# Minibinder design against a HigB family toxin

The target is a type II toxin-antitoxin system HigB family toxin from bacteria.

Target sequence: MNIAGKNLLDEFKKKHADASKWIDNWVADVEGSTWKTPQDIKDKYRSVDFLSNNKVIFDVKGNRYRLEVVVAYNTGSVLVKRIGTHAEYDKWEN

Starting binder sequence: SITIPYIDRRRPQLKRERKRVVRRLARAQRRFRALKAAGAPAGEIERQFIVVTLLGAASDSPQTQRTRLARLRAMKLLGLA

Computed backbone of the complex, before any changes:
């Protein structure tokens, strides 16, 4: 998959150093993966939420952070939309 | 229930709307390739890649996603996947 919006991840890692290793591993995994269906994501990420409009929510560092992306399965691309704390996630409009 | 309207008038309208999105996606992909070939600024290429990604996601219908999941589940149940 190709990732757009990585600048949001880079900014988040500066503020939350404890997430940095997880984010780096996630980026490497996504870029090395070919996601054709939601099941391909669920096979590797047990605690993932699938929302309408191809939104996918990942749990980062257990339950500390949320990563919201849009997945385009037909183009093999992922857009990073938002990343934040659990409290910030509760305020996101989905 | 068979009494649920199989004549849902919104279904053909939604299908046409998705076809419009697919045409927009094709145009956006051509523009993305043209920008890369022309050596456009990295910021312009990134913005166009975001447009392609959003149109790609919009071209995937909820029904198409459910069908992909159902096929995968059926293949696993039958031992084919």

All structures here, and all verdicts on whether a swap helps, hurts or leaves binding alone, are computed rather than measured.

## Binder helix 3 and the target around Q39

Round 1 makes the swap L72M in the starting binder, and predicted binding stays about the same. The leucine, on helix 3, rests against target Q39, whereas methionine reaches target P38, K42 and F50. Trading one patch for another brings no evident gain, so the starting binder remains the baseline, the best design so far.

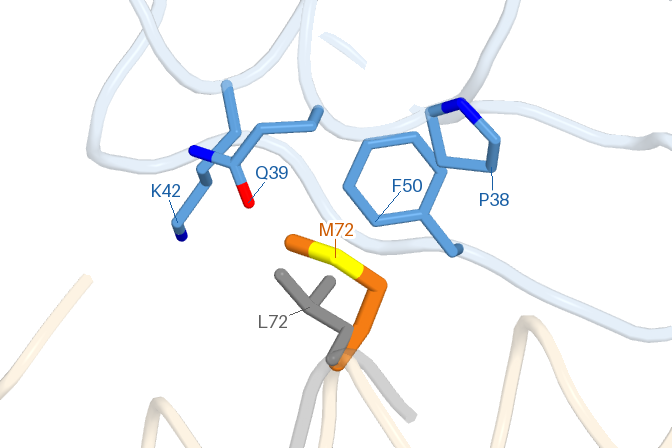
L72M beside target P38, Q39, K42 and F50, with the old binder laid onto the new pose, the old side chain gray, the new one orange and target residues blue. These views use one predicted model apiece and draw its polar contacts as dashes; some don't hold up in repeat predictions, and the text doesn't count them.

Round 2 tries K76H, which leaves predicted affinity essentially level. The lysine on helix 3 forms a salt bridge with target D43, while the shorter, mostly neutral histidine finds no lasting partner. That bridge therefore seems to contribute little. The baseline keeps K76.

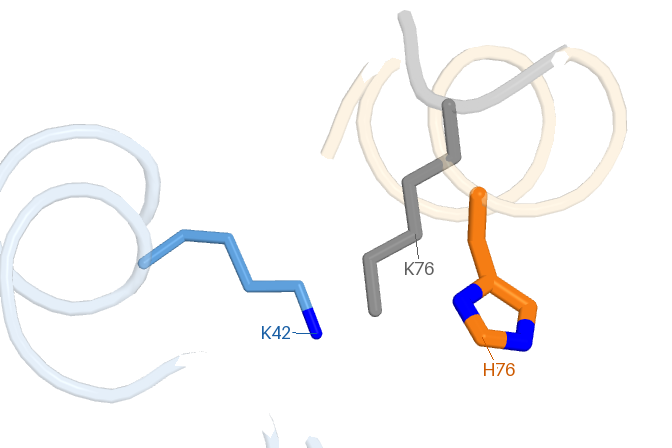
K76H near target K42, with the old binder laid onto the new pose.

## Binder helix 2 against the target's strands and loops

In round 3, F49L is predicted to strengthen binding greatly. The phenylalanine on helix 2 lies across target strand residues N2, I3, A4 and S77. Leucine keeps N2 and A4, and elsewhere binder L72 leaves target Q39. Lost contacts alone do not explain the gain, but a smaller hydrophobic side chain may let the helix sit more comfortably against the strands. F49L enters the baseline.

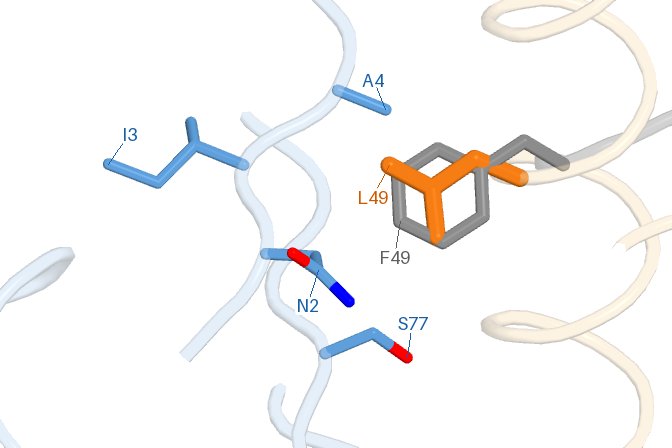
F49L with target N2, I3, A4 and S77.

Round 4 brings T53Y, and predicted affinity falls steeply. The threonine in helix 2 hydrogen bonds to target S77 and nestles against S77, V78 and L79, using both its hydroxyl and its methyl group. With tyrosine, the model cannot place the binder reliably. The ring is probably too large for this closely fitted site, and the swap is dropped.

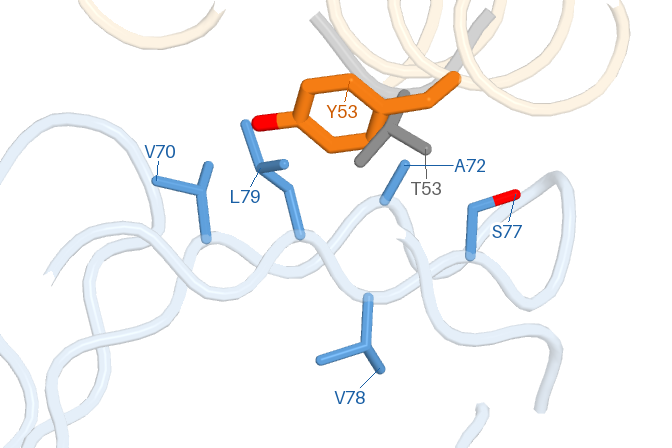
T53Y among target V70, A72, S77, V78 and L79.

With G56Y in round 5, the design is far less likely to bind, by the model. The glycine's backbone hydrogen bonds to N74 in a target loop, and the tyrosine variant has no trustworthy bound arrangement. Having no side chain presumably lets helix 2 approach the loop more closely than a ring would allow. G56 stays.

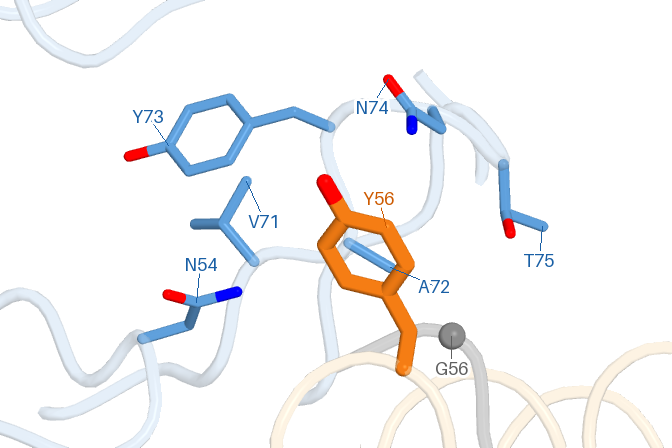
G56Y with target N54 and the stretch from V71 to T75.

Round 6 swaps in E46D, and predicted binding is stronger. Both acidic residues touch target A4 and hydrogen bond to the backbone of target G5, so the contacts do not reveal why. Aspartate is a methylene shorter and may hold the same bond at a smaller cost in flexibility. E46D joins F49L in the baseline.

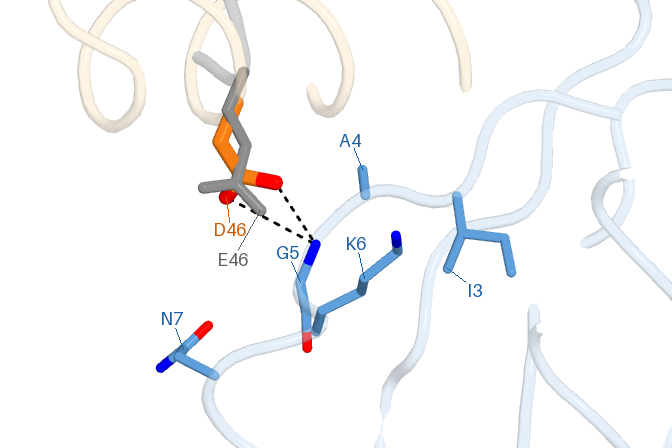
E46D alongside target I3, A4, G5, K6 and N7.

## Binder helix 3 and its neighbour, helix 2

Round 7 applies L69M+M75E, with no real change in predicted affinity. Both positions are on helix 3. Binder L69 has no persistent contact in this baseline, and methionine there reaches target F50. Binder position 75 only grazes target Q39, as either methionine or glutamate. The added hydrophobic contact yields no net benefit in this pairing, and neither swap is kept.

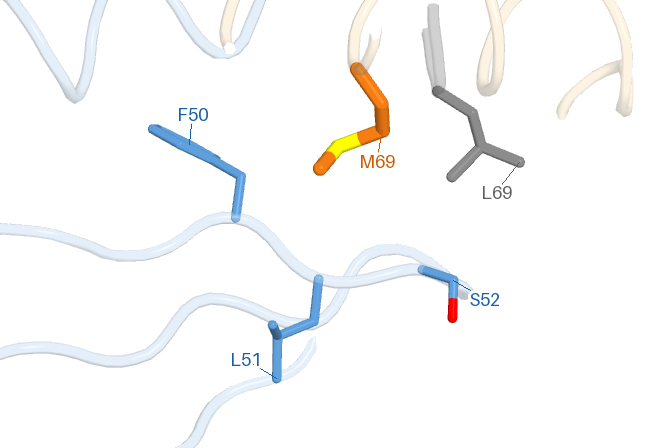
L69M near target F50, L51 and S52.

Round 8 applies S59A+R71E, and predicted affinity rises. On helix 2, alanine gives up the serine's hydrogen bond to target N74 and merely brushes that residue. On helix 3, the arginine has no steady partner, but glutamate lies against target K81 and forms a salt bridge with it. Binder T64 and T67 also come to rest on target N53, and binder R68 hydrogen bonds to its backbone.

Putting a negative charge in place of a positive one near the target's lysine plausibly draws helix 3 in. Neither swap is tested alone, however, so the credit belongs to the pair, and both pass into the baseline.

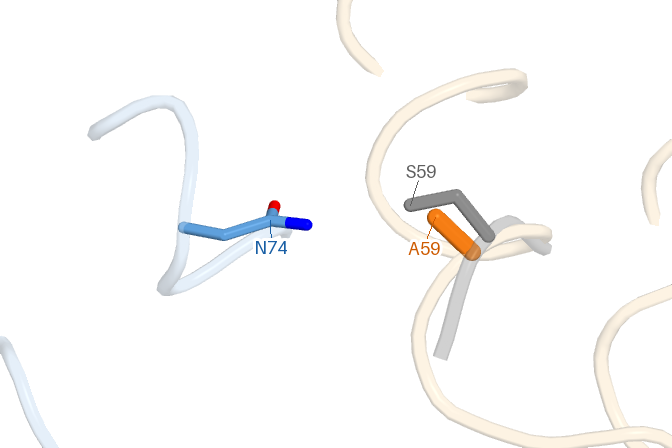
S59A next to target N74.

In round 9, L49S+E71D makes predicted binding much weaker. Binder L49 covers target N2, I3 and A4 in this baseline, while serine hydrogen bonds to N2, touches A4 and loses I3. Aspartate at binder position 71 retains the salt bridge to target K81 but no longer lies against it. Packing also lapses between binder A57 and target N54, and between binder R68 and target N53. Reduced nonpolar contact is a likely cause, though the swaps cannot be separated. Both are discarded.

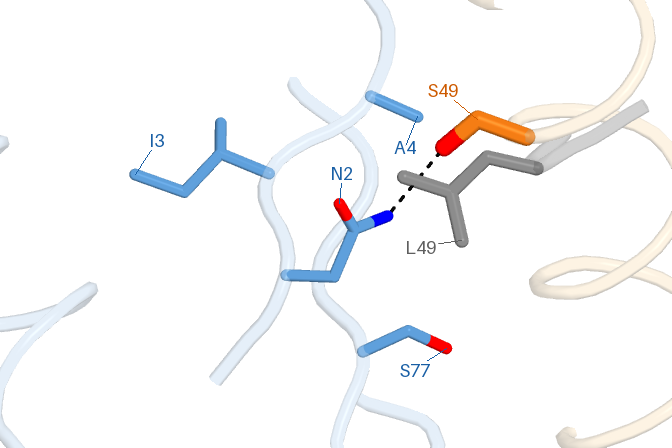
L49S with target N2, I3, A4 and S77.

T64S, in round 10, leaves the design about as likely to bind, by the model. Threonine and serine at this helix 3 position both touch target N53, and serine adds a hydrogen bond to target N54. A bond on a loop may gain little because it replaces bonds to water. The baseline retains T64.

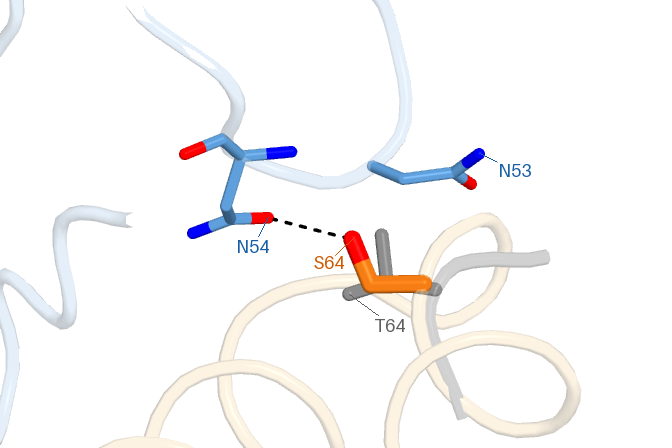
T64S beside target N53 and N54.

## Binder helices 1 and 2

Round 11 tests K19R, and predicted binding holds steady. Neither lysine nor arginine at this helix 1 position keeps in contact with the target, and the positive charge is conserved, so the interface has little reason to respond. The swap is not carried forward.

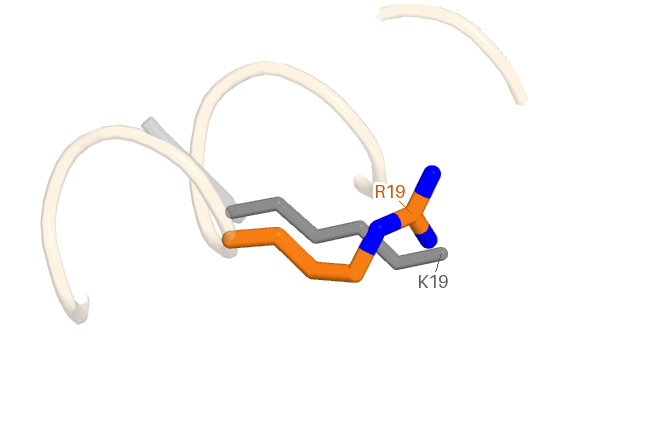
K19R on the binder, with no target residue close enough to draw.

In round 12, T53Y+L54I is predicted to weaken binding severely. The binder adopts a different pose, in which tyrosine abandons the threonine's site at target S77, V78 and L79. It instead meets target K55, V70 and K81 and hydrogen bonds to the backbone of target N53. Binder position 54 touches target L79 as either leucine or isoleucine. Since T53Y is very damaging alone in round 4, it is the probable cause here too, despite its new contacts. The baseline is unchanged.

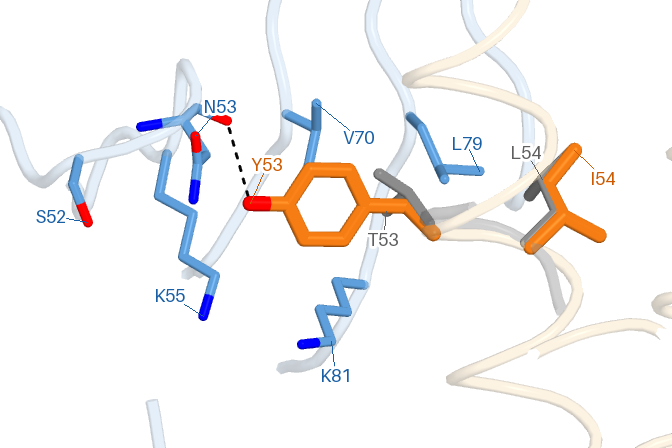
T53Y+L54I with target S52, N53, K55, V70, L79 and K81, the old binder laid onto the new pose.

Round 13 makes F32L+A74R, and predicted affinity hardly moves. The phenylalanine on helix 1 only skims target N2, a contact that leucine lacks. Position 74 on binder helix 3 has no regular target partner before or after. Both sites appear peripheral, and neither swap is adopted.

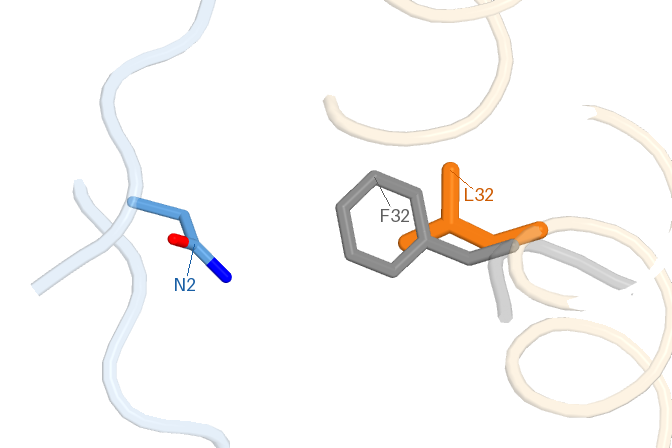
F32L near target N2.

## Binder helix 2 around target T75 and S77

With T53I in round 14, predicted binding is weaker. Isoleucine is branched like threonine and still fits against target S77, V78 and L79, but it has no hydroxyl to hydrogen bond with S77. This suggests that the polar bond matters in addition to the packing, although the extra bulk may also count. T53 is retained.

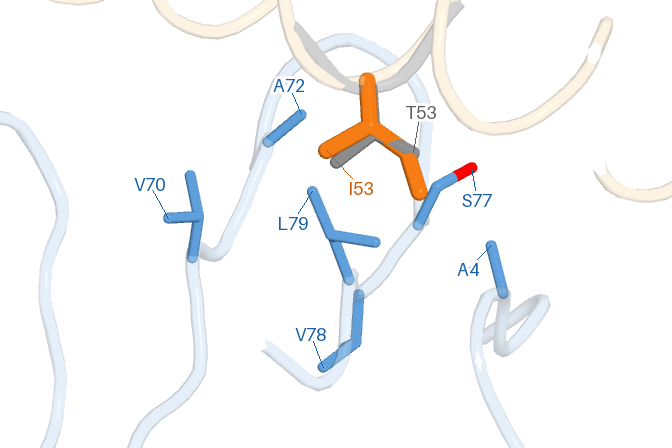
T53I among target A4, V70, A72, S77, V78 and L79.

Round 15 introduces G56N, and predicted affinity falls. The glycine's backbone bond to target N74 gives way to an asparagine that touches target A72 and T75 and hydrogen bonds to T75. Elsewhere, binder L25, L49 and T64 lose target T75, I3 and N53, respectively. Binder L54 gains target V70 and binder E71 gains a salt bridge to target K55, but that lysine is now also close to the like-charged binder R68.

As with tyrosine in round 5, a side chain here seems to disturb the seating of the binder, though asparagine does so less drastically. The baseline keeps glycine.

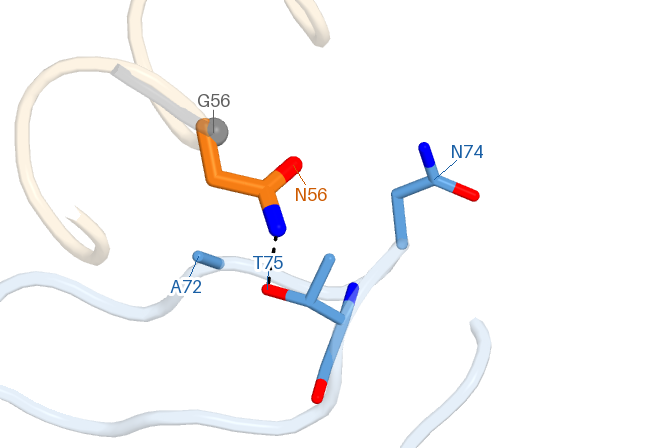
G56N beside target A72, N74 and T75.

Round 16 makes the reverse swap L49F, and the design becomes much less likely to bind, by the model. Phenylalanine keeps the leucine's contacts with target N2, I3 and A4 and adds S77. Binder D60 gains a hydrogen bond to the backbone of target Y73, and binder T64 meets target N54. However, binder D46 and G56 lose their hydrogen bonds to target G5 and N74, and binder V52 parts from target T75. The ring probably displaces helix 2, in agreement with round 3, and leucine stays.

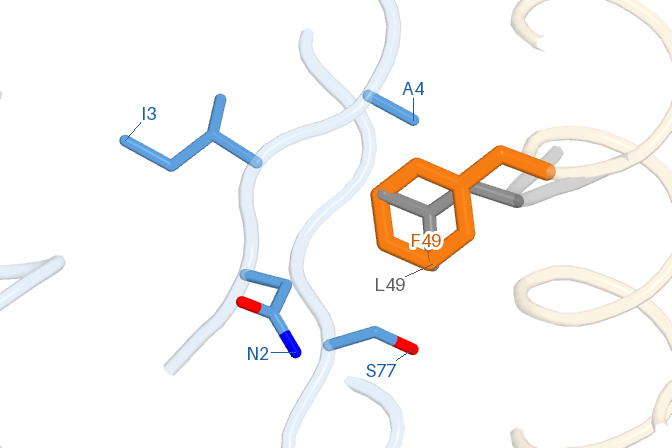
L49F with target N2, I3, A4 and S77.

## The whole interface

The best design overall is the baseline set in round 8. It carries E46D+F49L+S59A+R71E, its interface is modelled with confidence, and its predicted binding is far stronger than that of the starting binder.

Final binder sequence: SITIPYIDRRRPQLKRERKRVVRRLARAQRRFRALKAAGAPAGEIDRQLIVVTLLGAAADSPQTQRTRLAELRAMKLLGLA

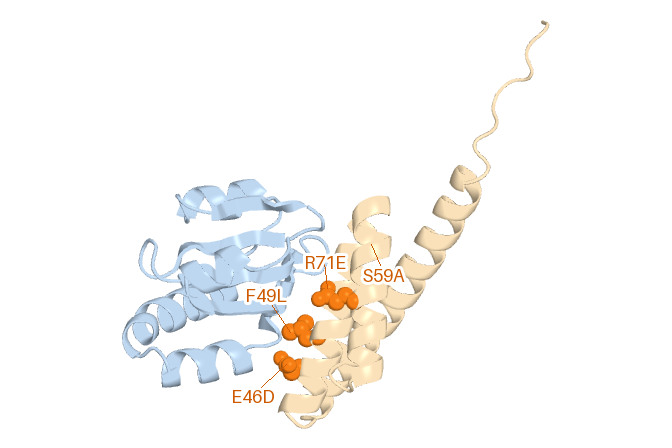
The whole final complex, with the target pale blue, the binder pale orange and the side chains that differ from the start as orange spheres.

The predictions favor a binder whose helix 2 lies close along the target's strands. At binder position 46, aspartate is preferred to glutamate for meeting the backbone of target G5. Position 49 does best with a medium-sized aliphatic side chain, leucine, over target N2, I3 and A4. Position 53 suits threonine, which is compact and offers a hydroxyl to target S77, and position 56 suits glycine beside target N74. Around these, binder I50 and L54 cover target L79, while binder L25 and V52 meet target T75.

On helix 3, the favored arrangement has a glutamate at binder position 71 facing target K81, tested together with alanine at position 59 on helix 2. Binder T64, T67 and R68 gather around target N53, and binder A57 and D60 on helix 2 engage the adjacent target N54. The swaps tried at binder positions 19, 32, 64, 69, 72, 74, 75 and 76 make little predicted difference.

The predictions argue against aromatic rings at binder positions 49, 53 and 56, against isoleucine at 53 or asparagine at 56, and against shortening 49 and 71 together. On this face of helix 2, they favor side chains that preserve the close fit over larger ones that collect extra contacts.